Nanobody variants against the RQC P-site tRNA stabilizing factor

The target is the RQC P-site tRNA stabilizing factor from Synergistota.

Target sequence: MRVDKFLKLARIVKRRTVAQEMAEAGAVRVSGRVAKPSTEVRAGDQLEVDFPSRFLRVKVLTADEGEIKRKAAAFEVLEDRKVSREEPW

Starting nanobody, numbered sequentially along the chain: QVQLQESGGGLVQAGGSLRLSCTTSGFAYSAYEISWFRQAPGEEREFVGRIYIIFGETRYADSVKGRFTISRDNAKNTFYLQMNSLKTEDTAVYYCAARRGFFYYAYWGQGTQVTVSS

The two are predicted to dock like this:
């Protein structure tokens, strides 16, 4: 599944266009690599998201659209912390 | 190539207002945030505020909260720092900087001097 679709479908991001823009801005990593909107996500991947005040890291449990729509847990939270980014470097 | 240029600095009396501009060129859509930093003589560079480009969300240092506001031009090439109720402690060189997500600030302006006199 495309990472931009996954972010929206799993409700990590409300709108798919925002998920696309975040990936284009380098704010999404899939298994340690900066993702494009089209980067594939599979079960077992780690997904990292740089939100305005929050760092989120998850393990993908399923990337099957049918399972996610049937409310199977799509991901497990590995890290969820506040970020301030007040350092100039 | 991303390029940043500050403008609008100058001399202003305490209690006054000033608006700084940060004009961006190059890969503006590839930046995740624009931030303002300042540096007074003999001090370390300190965070002033930032805007997350996609969300429009802003954050400010406690020392400027309620007095300073970041906004963006509709043409999306220019970011503003509106500085109200200025204090002598706000005297510094002001810089705008840009980064992508997860990365450090790779792109910096040359700075603009703000001097607040009593």
């Amino acid at each position: 599944m495309r990472v931009d679709k996954f972010l929206k479908l799993a409700r990590i991001v409300k709108r798919r266009t925002v998920a696309q823009e975040m990936a284009e801005a380098g704010a999404v990593r899939v298994s340690g690599r900066v993702a494009k909107p089209s980067t594939e996500v599979r079960a077992g991947d780690q997904l990292e998201v740089d939100f305005p005040s929050r760092f989120l890291r998850v393990k993908v449990l399923t990337a099957d659209e049918g399972e996610i729509k049937r409310k199977a847990a799509a991901f497990e939270v590995l890290e969820d912390r506040k970020v301030s980014r007040e350092e100039p470097w | 190539q991303v390029q940043l240029q500050e403008s609008g600095g100058g001399l202003v009396q305490a209690g006054g207002s000033l608006r700084l501009s940060c004009t961006t060129s190059g890969f503006a859509y590839s930046a995740y945030e624009i931030s303002w930093f300042r540096q007074a003589p003999g001090e370390e560079r300190e965070f002033v505020g930032r805007i997350y480009i996609i969300f429009g969300e802003t954050r400010y240092a406690d020392s400027v909260k309620g007095r300073f506001t970041i906004s963006r031009d509709n043409a999306k090439n220019t970011f503003y720092l509106q500085m109200n109720s200025l204090k002598t402690e706000d005297t510094a060189v002001y810089y705008c900087a840009a980064r992508r997500g997860f990365f450090y600030y790779a792109y910096w302006g040359q700075g603009t001097q703000v001097t607040v006199s009593s």

All structures and outcomes here come from computed predictions, not measurements.

The first candidate pairs Y52V in the binder's CDR2 with F102N in CDR3. Y52 rests on target P52 and hydrogen-bonds to its backbone, while F102 covers target A27 to R29, E48 to D50 and F55. With these mutations, predicted binding suffers. No reliable pose emerges, so the loss of two aromatic rings is only a plausible cause.

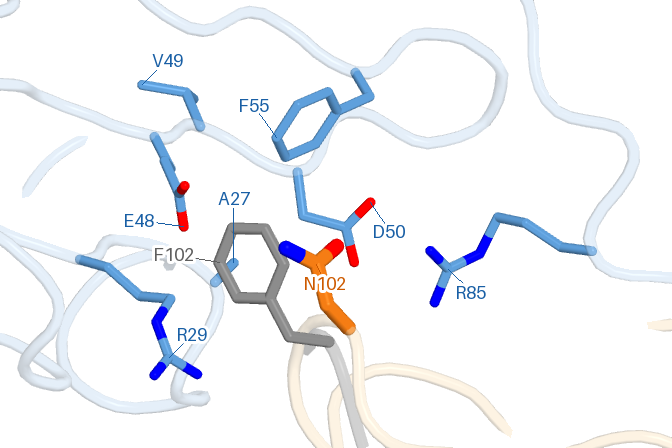
F102N near target R29, D50 and F55, with the old side chain gray, the new one orange and target residues blue. Throughout, dashed lines are the polar contacts of just the one model drawn; the discussion ignores those that don't recur across predictions.

Next come F102R and F103G, replacing that same ring and its neighbor, which touches target V34. Swap them in and the nanobody is predicted to bind far more weakly. Its placement is uncertain. A charge at 102 or a bare, flexible backbone at 103 could each be responsible.

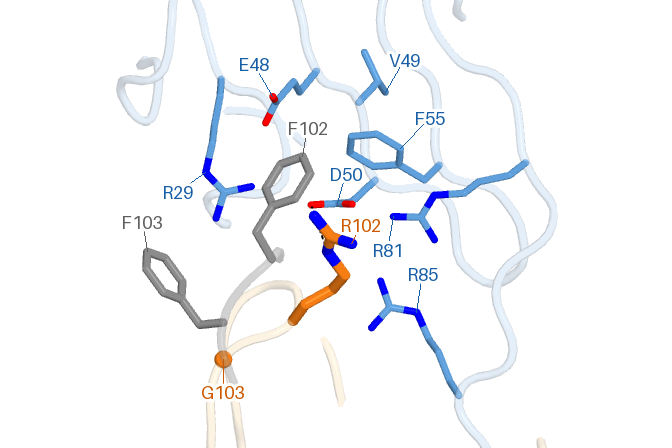
F102R and F103G near target R29, E48, D50 and F55.

Y32P changes a CDR1 tyrosine that lies against target A25, A27 and D50 and hydrogen-bonds to the D50 backbone. The prediction is much weaker binding than the baseline. There is no dependable pose to inspect, but proline cannot donate that bond and may also bend the loop.

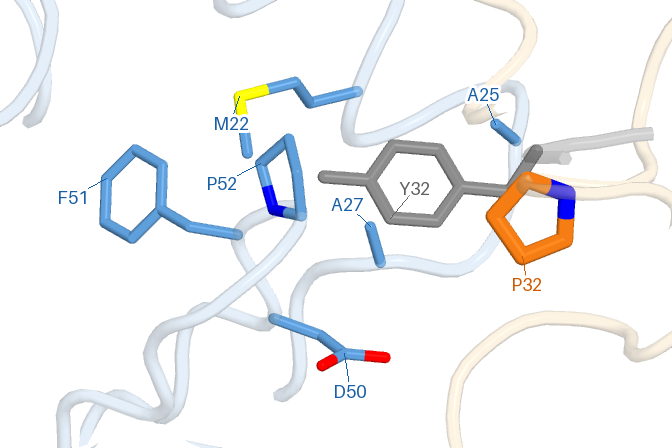
Y32P beside target A25, A27 and D50.

Y52W enlarges the binder ring that sits on target P52 and bonds to its backbone. When it is modeled, the complex is stabilized, and this becomes the baseline. Tryptophan keeps the packing without the hydrogen bond, suggesting that a broad face against the proline matters more. Elsewhere, binder E33 gains a salt bridge to target R85, and binder R45 meets target P88.

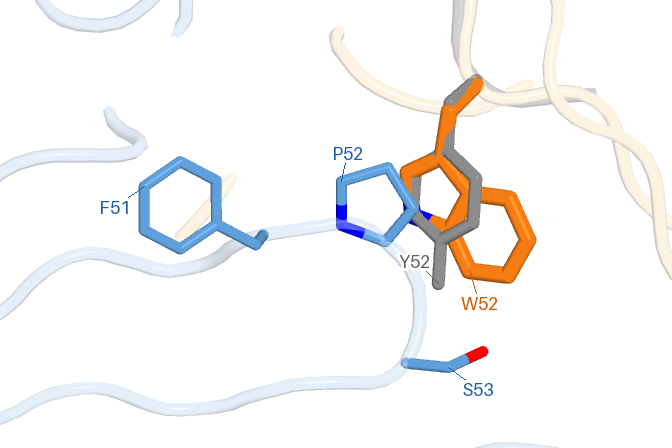
Y52W beside target F51, P52 and S53.

F102L puts leucine in place of the ring spanning the target's A27 to R29 and E48 to D50 stretches. Set against the baseline, its predicted binding is far inferior. Leucine keeps a backbone bond to target G26 and touches A27, D50 and F55, but loses V28, R29, E48 and V49. Being hydrophobic is apparently insufficient without the ring's breadth.

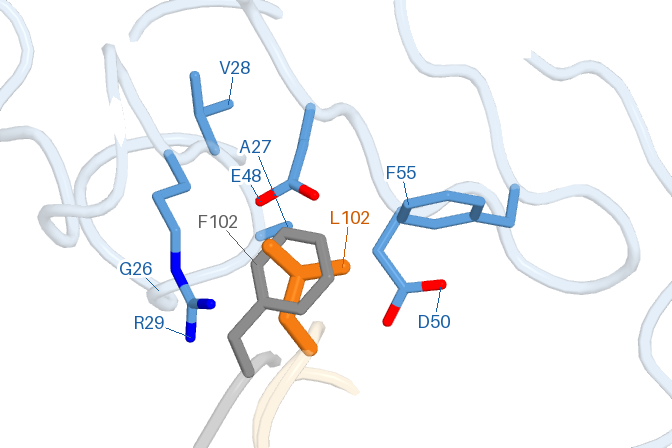
F102L among target A27, V28, R29, E48 and D50.

Another candidate combines F102L, on that same patch, with R100K. Binder R100 touches target A25 and bonds to the E24 backbone. Predicted binding suffers badly, and the pose is unresolved. Since F102L is already costly alone, this says little about lysine.

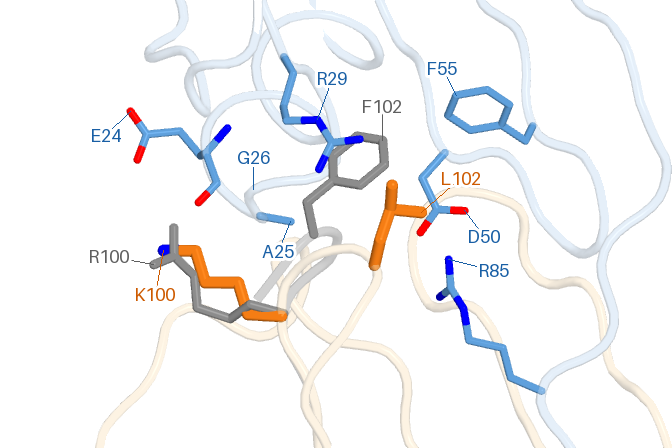
F102L and R100K laid onto the earlier design's pose, near target E24, A25 and D50.

I54L moves the branch point of a CDR2 side chain lying on target helix residues E21 and M22. Swap it in and the nanobody is expected to be a weaker binder. Leucine touches the same residues, so the contacts do not explain the drop.

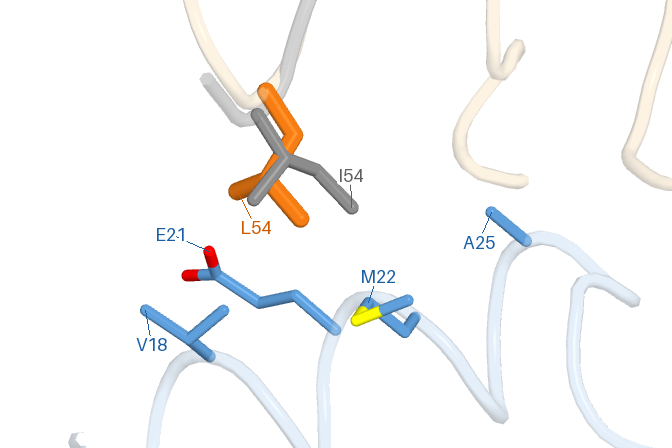
I54L beside target E21 and M22.

Y32L replaces the tyrosine that packs against target A25, A27 and D50 and bonds to the D50 backbone. Computed binding is greatly weakened. Leucine keeps those neighbors but not the hydrogen bond, a likely cause. Binder W52 and E57 pick up contacts, while binder E33 and R45 lose theirs with target R85 and P88.

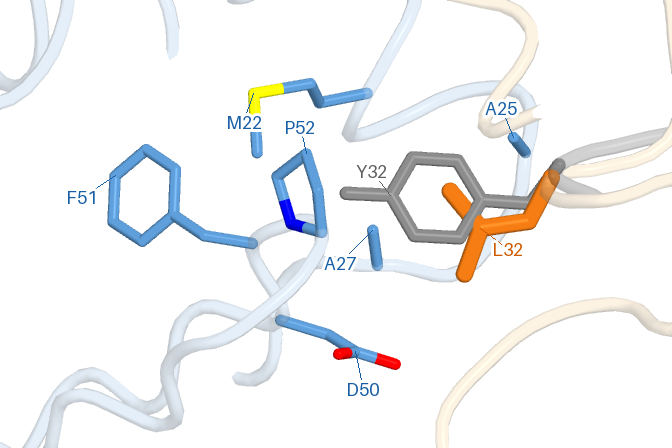
Y32L beside target A25, A27 and D50.

G101T adds a branched side chain to a CDR3 glycine whose backbone bonds to that of target A25. In the model, the complex is strongly destabilized. No trustworthy pose results, though such a close backbone approach probably leaves little room for threonine.

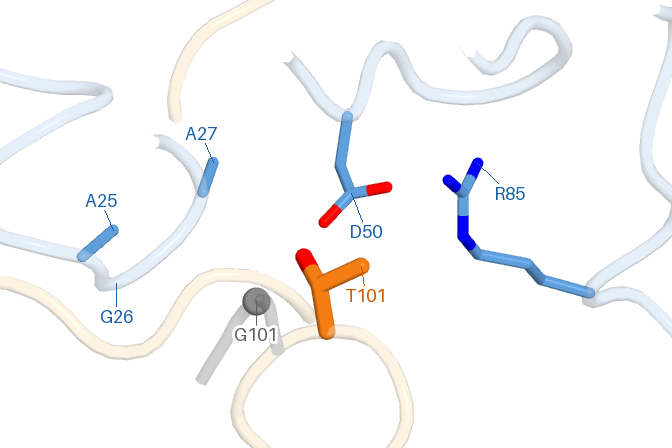
G101T near target A25, G26 and A27.

W52F and F102R alter both the binder ring on target P52 and the one spread over the target strands. Against the baseline, this variant's predicted binding is much poorer. F52 touches target P52 and R85, but R102 holds only target D50, and several framework contacts with target E87 and P88 disappear. Lost coverage at 102 is a reasonable suspect, though the mutations are not separated.

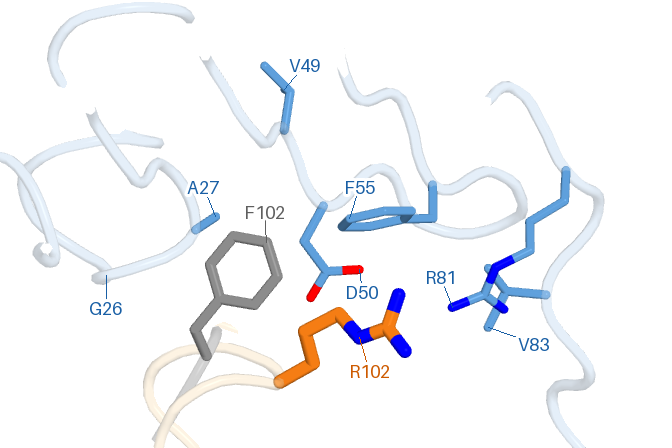
F102R near target A27, V49, D50 and F55.

A31I enlarges a CDR1 alanine that only grazes target A25. Here predicted binding improves, and the mutation joins Y52W in the baseline. Isoleucine still just brushes A25, so its own contacts offer no explanation. A salt bridge appears between binder R99 and target D50, which may point to an indirect effect.

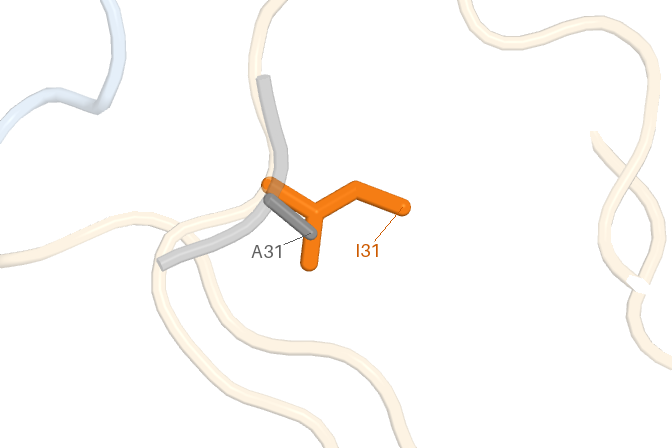
A31I, with no target residue close enough to be drawn.

R50E reverses the charge of a CDR2 arginine that lies along target R85 and bonds to its backbone. Put it in and the modeled binder ends up far weaker. Glutamate hardly reaches R85. An acid might seem a natural partner for that residue, but the original bond was to its backbone, and arginine's length and donor groups are probably what count.

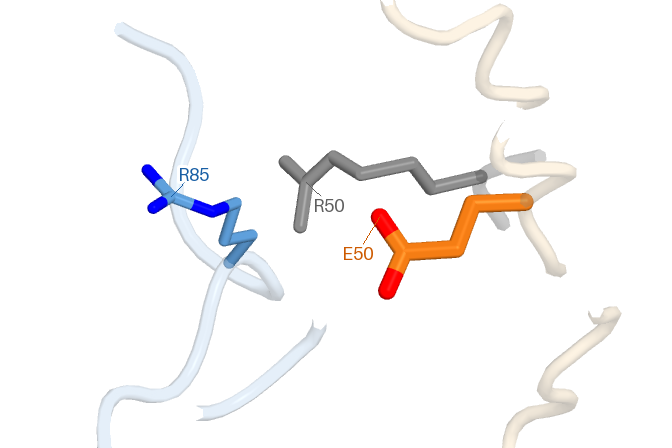
R50E beside target R85.

E33T removes the CDR1 carboxylate that forms a salt bridge with target R85. The prediction is essentially unchanged binding, so the baseline keeps E33. Threonine makes no lasting target contact. Binder R50 gains a bond to the target E87 backbone, while binder R59 loses its bridge to target E86. The E33 bridge seems dispensable, or its loss is offset.

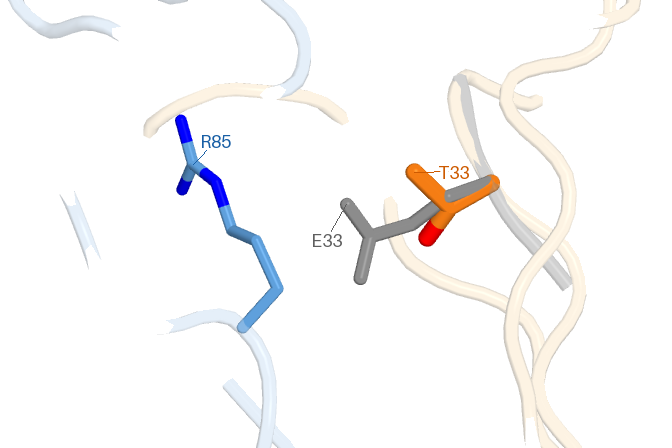
E33T near target R85.

Y32I comes with binder F55V, changing the tyrosine bonded to target D50 and the CDR2 ring lying on target V18, M22 and P52. When the pair is modeled, the complex is severely destabilized. I32 only skims its neighbors, V55 retains just target V18, and binder R50, R100 and G101 lose their bonds to the target backbone. Shrinking both rings appears to loosen the wider interface.

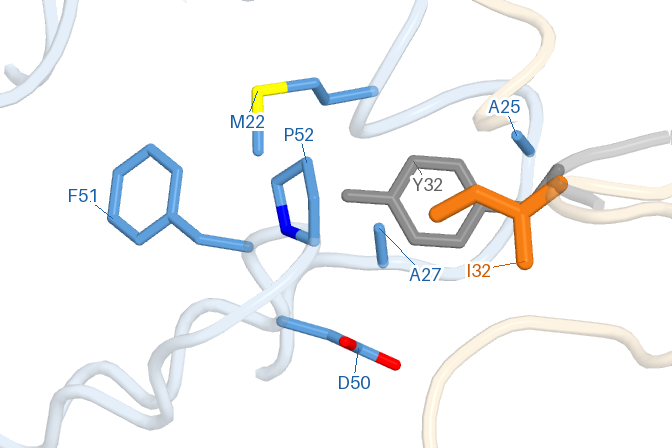
Y32I near target A25, A27 and D50.

G101Y places a large ring on the glycine that pairs with the target A25 backbone. Compared with the baseline, its computed binding is far inferior. The tyrosine touches target A25, G26, A27 and D50, but its backbone bond is gone. Binder S30 now bonds to A25, and binder Y32 leaves A25 and A27 for target R85. The added bulk seems to displace a more useful arrangement.

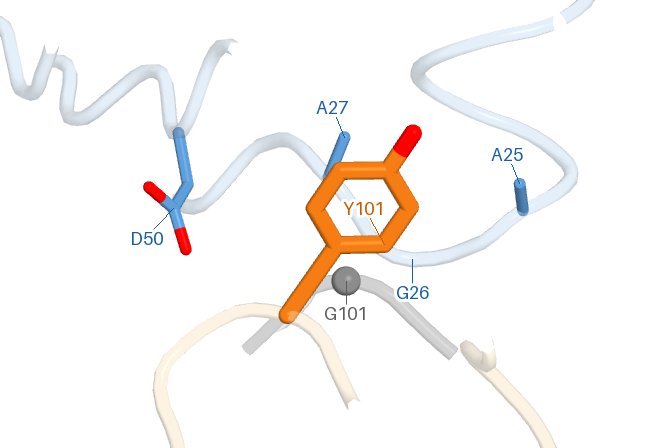
G101Y among target A25, G26, A27 and D50.

R50Y and G101N change two binder residues that bond to the target backbone, at R85 and A25 respectively. Predicted binding falls sharply. The pose is too uncertain to read, but the result fits the sensitivity each position shows when mutated alone.

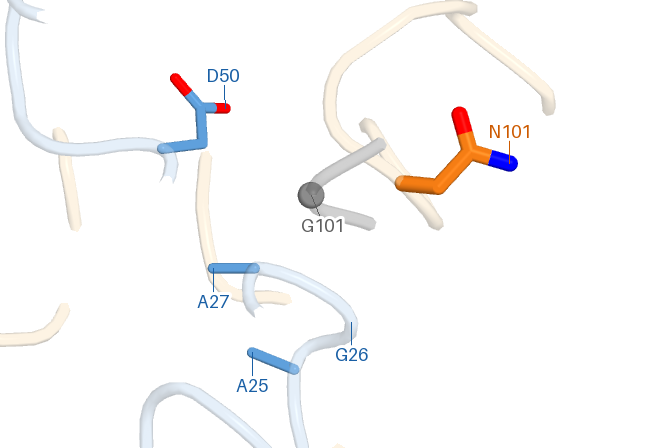
G101N laid onto the earlier design's pose, near target A25, G26 and A27.

E33T returns alongside Y104E in CDR3. Binder E33 bridges to target R85, while Y104 has no consistent partner in the baseline. Swap both in and the nanobody is predicted to be a far stronger binder, so both are carried forward. E104 forms a salt bridge with target R29, and T33 again has no steady contact. Binder R99 trades its bridge to target D50 for bonds to the backbone of P88 and W89. Because E33T alone was neutral on the same baseline, Y104E likely drives the gain by giving target R29 an opposite charge to pair with.

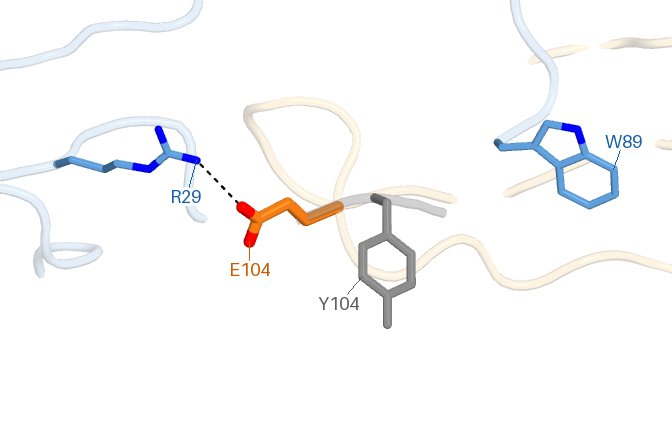
Y104E with target R29 and W89.

F102M substitutes a flexible chain for the ring now covering target G26 to R29, E48 to D50 and F55. The computed result is much weaker binding than the new baseline. Methionine keeps only target D50 and F55. Binder F103 moves onto target R29 and E48, and the E104 salt bridge is lost. As with leucine, a nonaromatic chain seems unable to fill this patch.

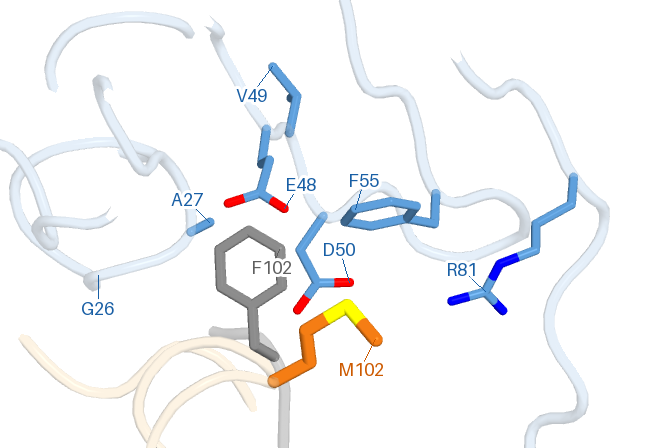
F102M near target A27, E48, D50 and F55.

S30T is paired with E104R. Binder S30 rests on target E24 and A25, and E104 bridges to target R29. Set against the baseline, the variant has inferior predicted binding. T30 keeps the same neighbors, whereas R104 loses the bridge and merely grazes target W89, and some contacts with target E87 and P88 go too. Charge reversal is the likelier cause, though S30T cannot be excluded.

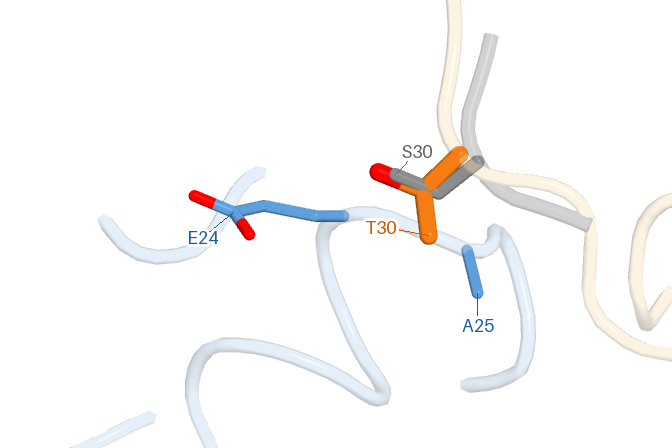
S30T beside target E24 and A25.

The best design overall carries A31I, E33T, Y52W and Y104E. It is predicted to bind far better than the start, with a confidently modeled interface.

Final sequence: QVQLQESGGGLVQAGGSLRLSCTTSGFAYSIYTISWFRQAPGEEREFVGRIWIIFGETRYADSVKGRFTISRDNAKNTFYLQMNSLKTEDTAVYYCAARRGFFEYAYWGQGTQVTVSS

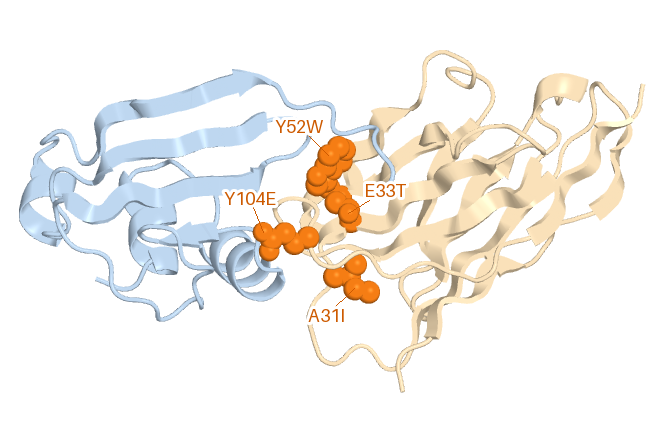
The whole final complex, target pale blue and binder pale orange, with side chains that differ from the start as orange spheres.

Against this target, the predictions favor aromatic packing backed by hydrogen bonds to the target's main chain. Binder position 102 does best with phenylalanine spread across the target strands, and 32 with a tyrosine that reaches the target D50 backbone. Glycine is preferred at 101, against target A25, and arginine at 50, against the target R85 backbone. Tryptophan at 52 suits target P52, and glutamate at 104 complements target R29. Isoleucine is favored at binder 31 and 54 for reasons the contacts leave open, while 33 can do without its salt bridge. The predictions argue against nonaromatic replacements at 32 or 102, added bulk at 101, an acid at 50 and, more tentatively, a positive charge at 104.